# Fitting a minibinder to the helical surface of Hsc20

Exposed hydrophobic side chains sit right beside acidic ones at this site on the co-chaperone Hsc20 from Anaplasmataceae. A binder has to cover the greasy surfaces while leaving the neighboring charges either a partner or access to water. All structures and binding outcomes here come from computation, not from measurement.

Target sequence: MYKDYFSLFKLKPQFSINMQTLEQNYIALQSNYHPDLFSLKLEKKLALDTITEINKAYQTLKSSIKRAEYLLEIKGITTNKNDINILEEIFNIQESNSIDLQNQILLSTKAMENAFSVEDFNEAAKQVVRLKYLKKIQEDRSITSCN

Starting binder: SLSPEEKAKRAKLRAETLAQLIEFAGLLMERIEKTGDEPEKAYLEKLLPKVVKKIKEMMAEAAANQ

The binder has 66 residues and meets the target with two helices. Every target residue named below is numbered above 80, so lower numbers always belong to the binder. The early part of helix 1 faces the target's Lys136, Glu139, Asp140 and Ile143. Its later part joins helix 2 over a patch containing Ile84, Leu87, Glu88, Phe91 and Glu95.

A script chooses the changes. Each candidate is built on the incumbent, the best design so far, and compared with it.

## The Ile143 patch and the surroundings of Phe91

The first candidate has leucine in place of Arg10, a helix 1 residue that rests against the target's Ile143. Against the incumbent, this variant wins on predicted affinity by a wide margin. Leu10 keeps Ile143 and also reaches Asp140 and Thr144, although Leu13 loses its contact with Asp140. The compact, branched side chain probably fits this stretch of helix better than the long arginine. This design becomes the incumbent.

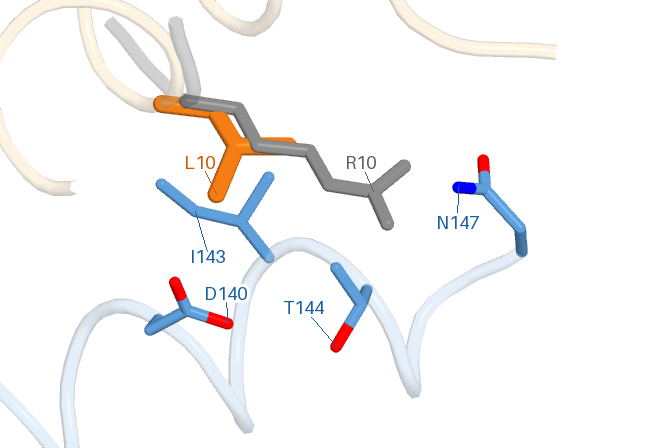
Leucine (orange) in place of Arg10 (gray), with the target's Asp140, Ile143, Thr144 and Asn147 in blue. These views use one predicted model apiece and draw its polar contacts as dashes; a bond that most other predictions lack is treated as absent in the text.

The next candidate combines glutamine in place of Glu6, tyrosine in place of Leu10, arginine in place of Gln20 and histidine in place of Tyr43. Glu6 grazes Ile143 beside the Leu10 contacts, Gln20 lies against Leu87 and Tyr133, and Tyr43 hydrogen-bonds to Glu88. The variant is predicted to be strongly affinity-lowering. His43 keeps the hydrogen bond, but position 10 loses Asp140 and position 20 loses Leu87. Contacts elsewhere with Lys136, Asn82 and Ile84 also lapse, suggesting a wider loosening that cannot be assigned to one change.

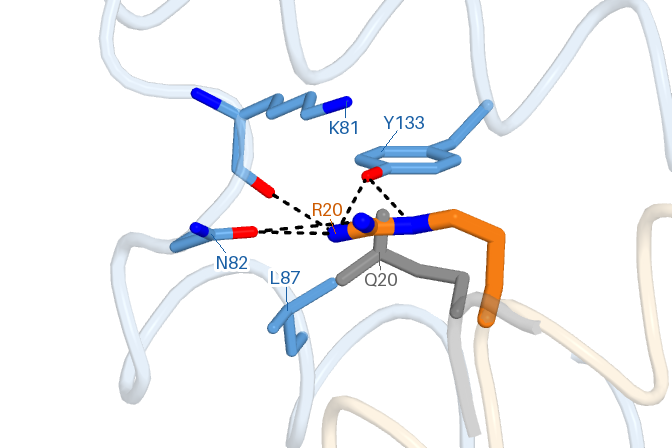
Arginine in place of Gln20, with the target's Lys81, Asn82, Leu87 and Tyr133.

On helix 2, tryptophan goes in place of Val51, which touches the ring of Phe91. The prediction makes this a likely setback, and a large one. No reliable bound arrangement emerges, so the new contacts are unknown. An indole may simply be too bulky for the space that valine fills.

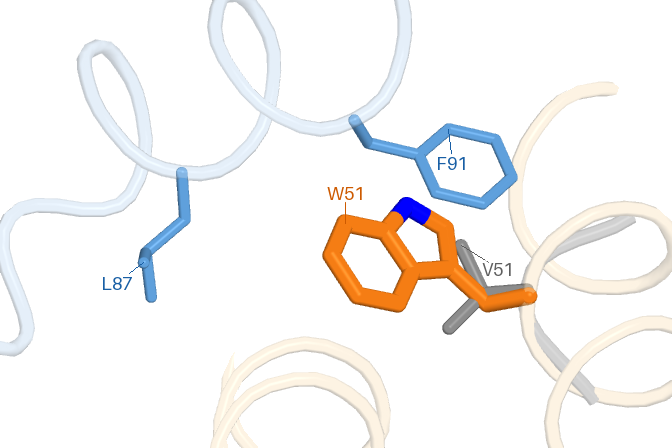
Tryptophan in place of Val51, laid onto the earlier design's pose beside the target's Leu87 and Phe91.

Asparagine in place of Thr17 alters a helix 1 residue that only brushes Gln94. Predicted binding after this change is about the same. Asn17 brushes Gln94 just as lightly, so neither small polar side chain seems to contribute much. As with any tie, the incumbent stays.

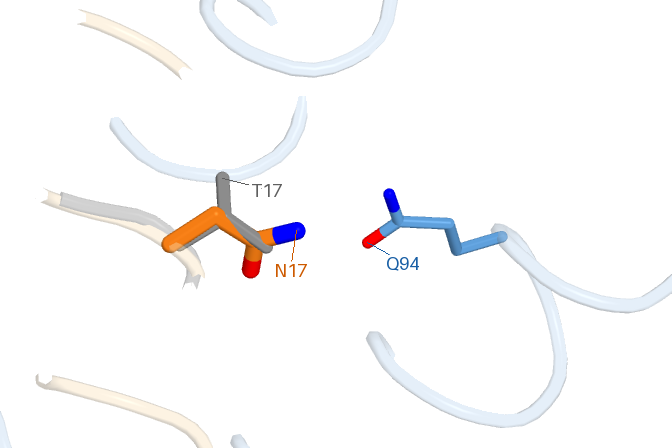
Asparagine in place of Thr17, near the target's Gln94.

## The acidic side chains Glu88, Glu95 and Glu139

Arginine in place of Tyr43 replaces the helix 2 ring that leans on Glu88 and hydrogen-bonds to it. The substitution is neutral with respect to computed affinity. Arg43 forms a salt bridge with Glu88 but gives up the packing, plausibly an even trade, since charges must shed water to pair.

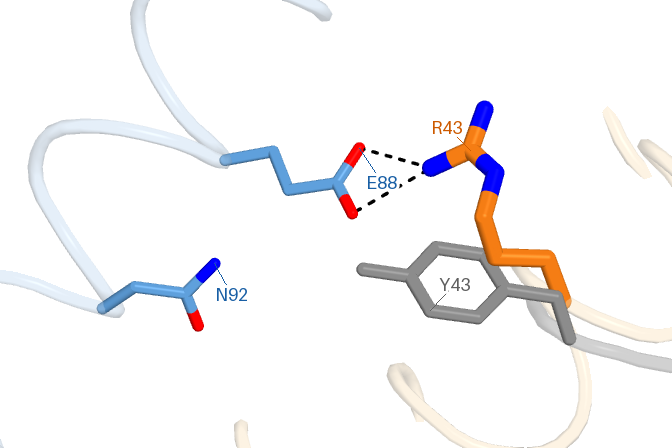
Arginine in place of Tyr43, with the target's Glu88 and Asn92.

Another candidate has serine in place of Leu2, aspartate in place of Glu5, phenylalanine in place of Leu21 and phenylalanine in place of Tyr43. Leu2, in the opening loop, touches Ile143, Glu5 has no lasting partner, Leu21 meets Phe91, and Tyr43 bonds to Glu88. Under these changes, modelled binding is far worse. Ser2 trades Ile143 for a hydrogen bond to Asn147, and Phe43 lacks the hydroxyl that bonded to Glu88. Phe21 adds contact with Gln94, while Thr144 loses Leu10 and gains a hydrogen bond from Arg14. The gains apparently fail to repay the losses.

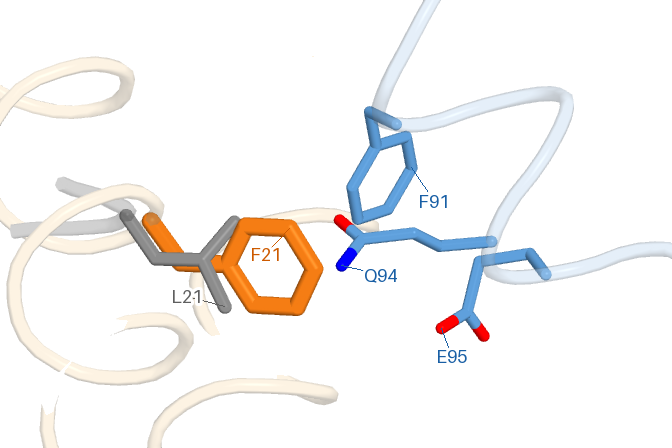
Phenylalanine in place of Leu21, with the target's Phe91, Gln94 and Glu95.

Next come arginine in place of Lys9, histidine in place of Tyr43, arginine in place of Lys54 and lysine in place of Met59. Lys9 pairs with Glu139 and touches Ile143, Tyr43 bonds to Glu88, Lys54 pairs with Glu95 and touches Phe91, and Met59 makes no steady contact. Against the incumbent, this variant wins on predicted affinity. Both arginines keep the salt bridges, though Arg54 no longer packs against Glu95. His43 keeps the hydrogen bond, and Lys59 stays unengaged. Arginine's broad guanidinium group may suit these carboxylates, but such similar contacts do not explain the gain. All four changes are carried forward.

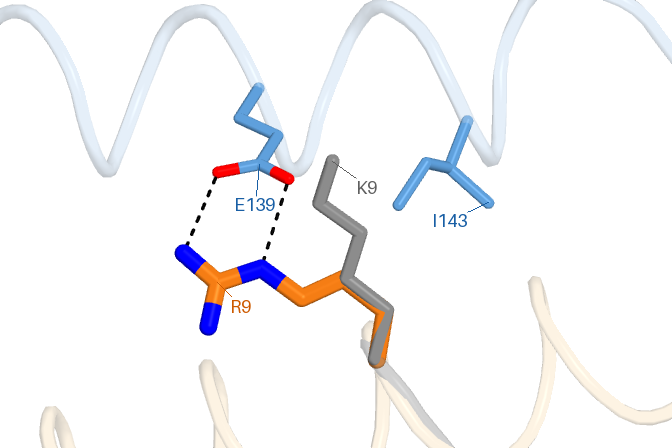
Arginine in place of Lys9, with the target's Glu139 and Ile143.

## The hydrophobic patches and their polar borders

The following candidate carries leucine in place of Glu6, phenylalanine in place of Arg9, leucine in place of Phe24 and alanine in place of Leu47. Glu6 skims Ile143 and Arg9 pairs with Glu139. Phe24 and Leu47 both cover Glu88 and Phe91, with Phe24 also reaching Leu87. The variant is computed to be sharply affinity-lowering, and its position on the target is uncertain. Shrinking two central side chains while removing a salt bridge is a plausible cause.

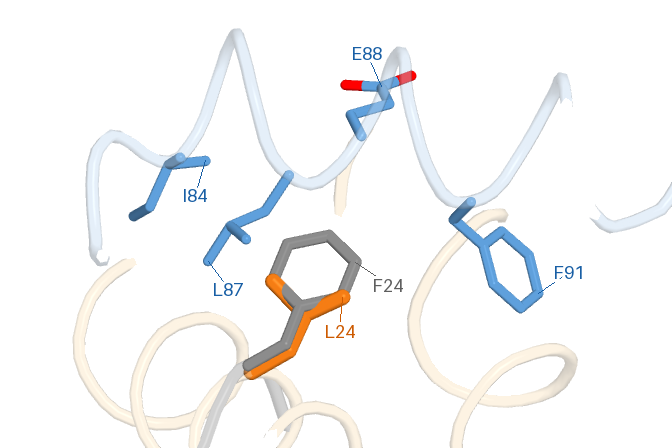
Leucine in place of Phe24, laid onto the earlier pose with the target's Ile84, Leu87, Glu88 and Phe91.

Helix 1 then receives tyrosine in place of Glu6, tryptophan in place of Arg14, asparagine in place of Glu16 and lysine in place of Leu28. Arg14 and Glu16 form salt bridges with Asp140 and Lys136 respectively, while Glu6 grazes Ile143 and Leu28 grazes Ile84. This set is likely a major setback for predicted binding. No dependable complex is available to inspect, but neither neutral replacement at positions 14 and 16 could preserve a salt bridge, which may account for the loss.

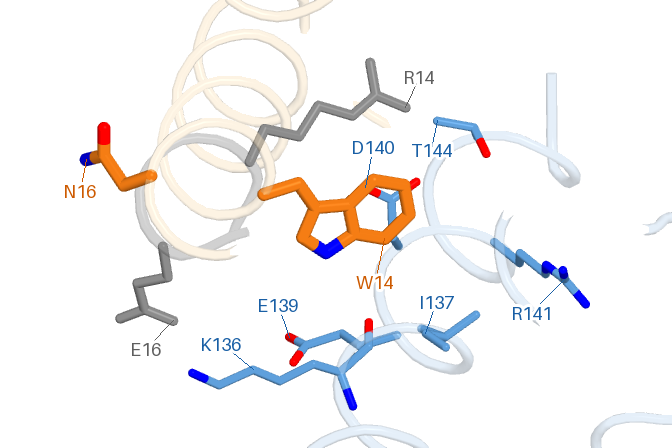
Tryptophan in place of Arg14 and asparagine in place of Glu16, laid onto the earlier pose near the target's Lys136, Glu139 and Asp140.

Serine in place of Leu2 returns, with alanine in place of Arg9, glutamine in place of Glu23 and tyrosine in place of Lys50. In the incumbent, Leu2 and Arg9 touch Ile143, Arg9 pairs with Glu139, Glu23 hydrogen-bonds to Asn82, and Lys50 lies along Phe91. Expected binding after these changes is greatly reduced. The binder cannot be placed with confidence, though the short serine and alanine would presumably leave Ile143 less covered and cost Glu139 its partner.

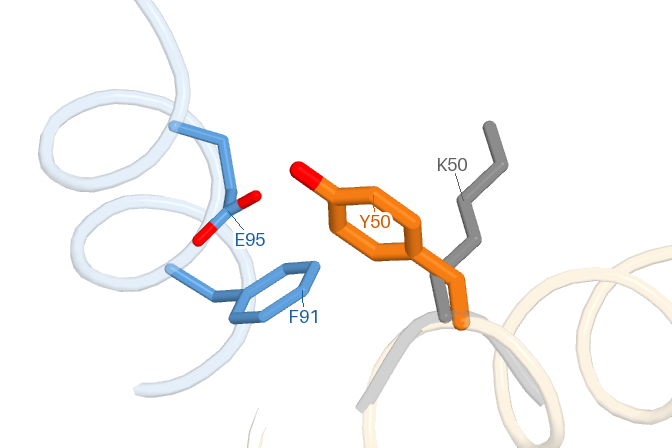
Tyrosine in place of Lys50, laid onto the earlier pose beside the target's Phe91 and Glu95.

A further candidate has valine in place of Gln20, asparagine in place of Glu23, serine in place of Leu27 and histidine in place of Arg54. Gln20 meets Leu87 and Tyr133, Glu23 bonds to Asn82, Leu27 covers Asn82 and Ile84, and Arg54 spans Phe91 and Glu95. The substitutions greatly reduce modelled affinity and leave the bound geometry unresolved. Each replacement is shorter than the original, so several may fall short of their partners.

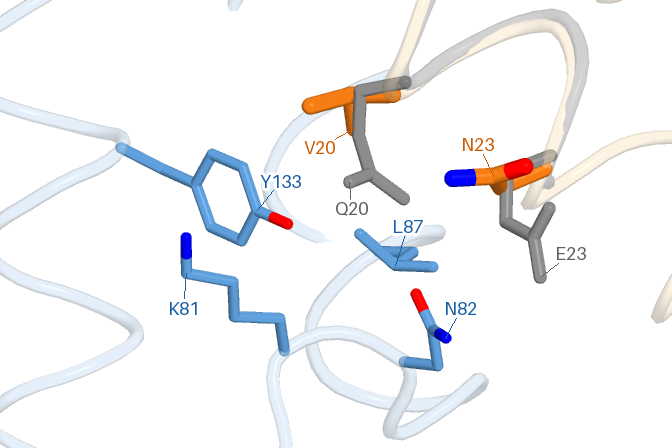
Valine in place of Gln20 and asparagine in place of Glu23, laid onto the earlier pose near the target's Asn82, Leu87 and Tyr133.

Serine in place of Leu2 now joins glutamine in place of Leu13, alanine in place of Leu47 and glutamate in place of Ala63. Leu2 touches Ile143, Leu13 lies across Lys136, Glu139 and Asp140, Leu47 covers Glu88 and Phe91, and Ala63 has no regular partner. Under this combination, predicted binding is much worse. The new contacts are uncertain, but removing three leucines probably weakens packing on both patches.

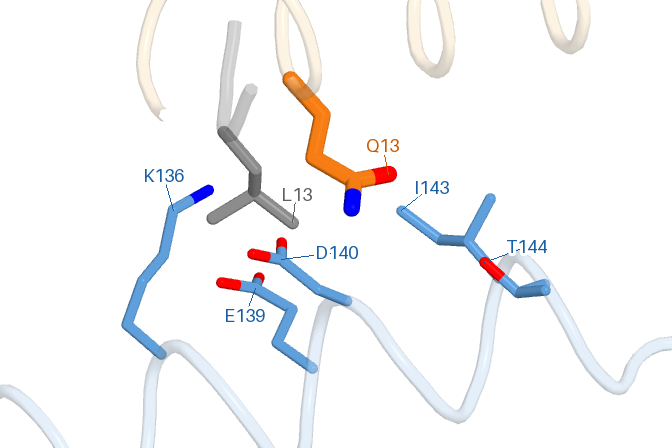
Glutamine in place of Leu13, with the target's Lys136, Glu139, Asp140 and Ile143.

## The middle of helix 1

Asparagine in place of Leu21 alters another neighbor of Phe91. Against the incumbent, the variant ties on computed affinity. Asn21 makes only glancing contact with Phe91 and Gln94, which suggests that the leucine's packing is dispensable. A visible contact need not be an important one.

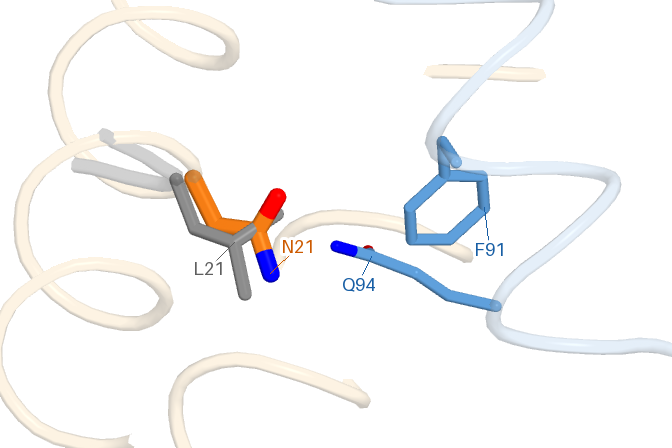
Asparagine in place of Leu21, with the target's Phe91 and Gln94.

Arginine in place of Gln20, which rests on Leu87 and Tyr133, now appears alone. The variant is predicted to be affinity-preserving. Arg20 retains both contacts and adds a hydrogen bond to Gln94, whose benefit may be offset by the cost of ordering a flexible side chain.

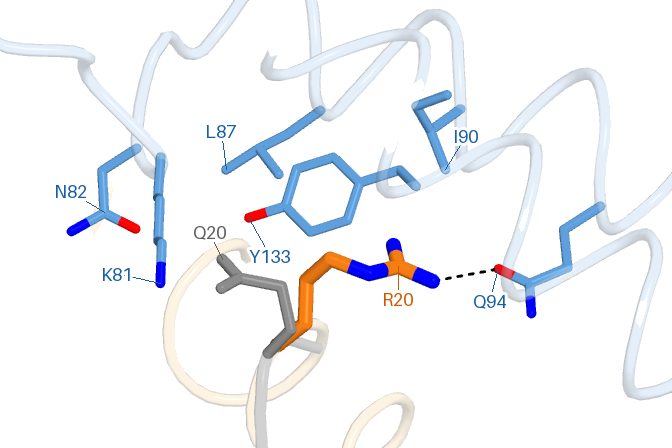
Arginine in place of Gln20, with the target's Leu87, Ile90, Gln94 and Tyr133.

Threonine in place of Ser3 comes with glutamine in place of Glu6, asparagine in place of Leu21 and valine in place of Glu23. Ser3 has no stable contact, Glu6 skims Ile143, Leu21 meets Phe91, and Glu23 bonds to Asn82. For modelled binding, the set is likely a wash. Thr3 and Gln6 behave like their predecessors, while Asn21 and Val23 merely brush the target, so the Asn82 hydrogen bond also looks expendable.

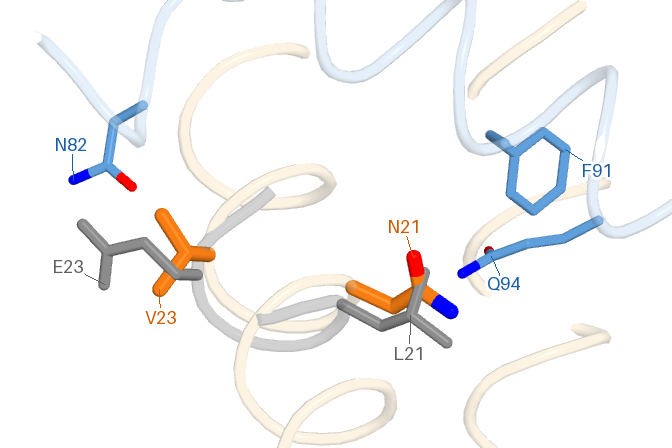
Asparagine in place of Leu21 and valine in place of Glu23, with the target's Asn82, Phe91 and Gln94.

Glutamate in place of Ala19 adds a charge at a position with no persistent target contact. Predicted binding afterward is essentially unchanged. Glu19 finds no partner either and probably faces water.

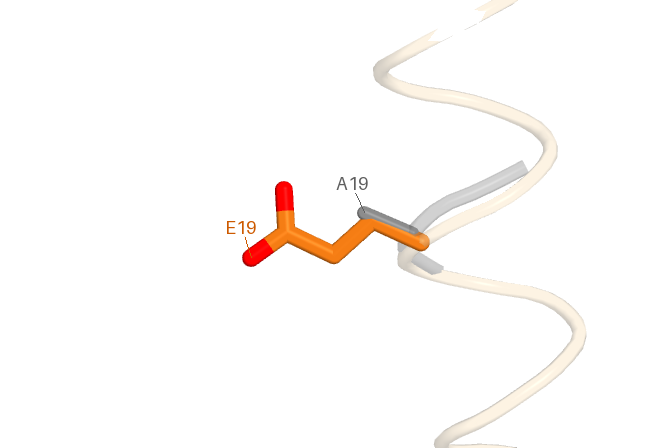
Glutamate in place of Ala19, with no target residue close enough to draw.

## Around Asp140 and Glu88

Lysine in place of Leu10 replaces the side chain that covers Asp140, Ile143 and Thr144. The substitution is neutral for expected affinity. Lys10 loses Thr144 but lies against Asp140 and Ile143, hydrogen-bonds to their backbone and forms a salt bridge with Asp140. Positive charge is therefore tolerated here. What leucine and lysine share, and the starting arginine lacks, is contact with Asp140, which may be the feature that matters.

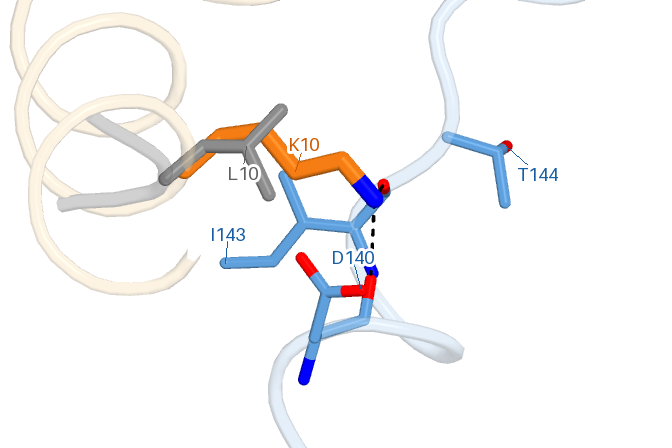
Lysine in place of Leu10, with the target's Asp140, Ile143 and Thr144.

Another candidate has glutamate in place of Leu2, methionine in place of Leu10, lysine in place of Arg14 and leucine in place of Phe24. Both original leucines touch Ile143, Leu10 also meets Asp140 and Thr144, Arg14 pairs with Asp140, and Phe24 spans Leu87, Glu88 and Phe91. Under these changes, computed binding is worse. Glu2 only grazes Asn147, Met10 keeps just Ile143, and Lys14 has no steady partner. Leu24 loses Glu88 and Arg9 slips off Ile143, although Gln20 gains a hydrogen bond to Gln94. Several modest losses seem to add up.

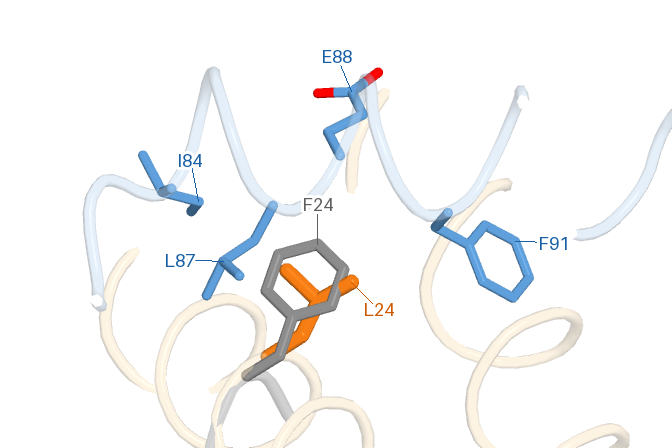
Leucine in place of Phe24, with the target's Ile84, Leu87, Glu88 and Phe91.

## The whole interface

The best design overall is the seventh candidate, predicted to bind far better than the start. It carries leucine in place of Arg10, arginine in place of both Lys9 and Lys54, histidine in place of Tyr43 and lysine in place of Met59.

Final sequence: SLSPEEKARLAKLRAETLAQLIEFAGLLMERIEKTGDEPEKAHLEKLLPKVVKRIKEMKAEAAANQ

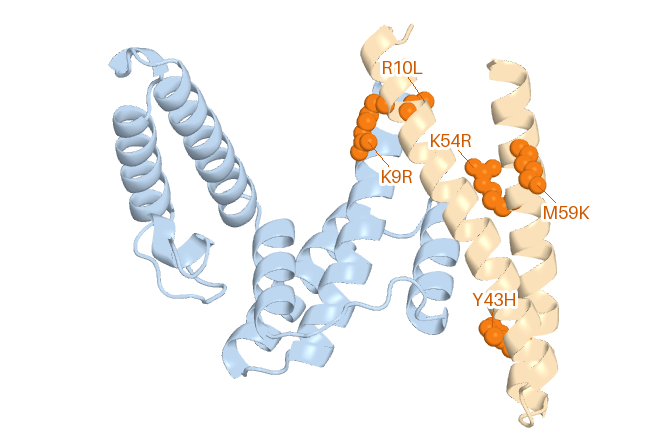
The final complex, with the target pale blue, the binder pale orange and the side chains that differ from the start as orange spheres.

The predictions most clearly favor a side chain at binder position 10 that lies against both Asp140 and Ile143, as leucine and lysine do. Tyrosine and methionine miss Asp140, though they appear only alongside other changes. Nearby, the favored design keeps leucines at 2 and 13 and matches the target's charges: Arg9 with Glu139, Arg14 with Asp140 and Glu16 with Lys136.

Around the target's Phe91, the predictions favor keeping aromatic Phe24, aliphatic Leu47, compact Val51 and the long chain of Lys50. These are bordered by a partner for Glu88 at position 43, either hydrogen-bonding or positively charged, and a positive partner for Glu95 at 54. Positions 17, 19, 20, 21 and 23 each accept at least one replacement without predicted gain or loss.

The computed outcomes argue against tryptophan at 51 and, on the less specific evidence of combined changes, against trimming several packing residues or removing salt bridges. They also suggest that an extra hydrogen bond or ion pair is not enough on its own to improve binding at this site.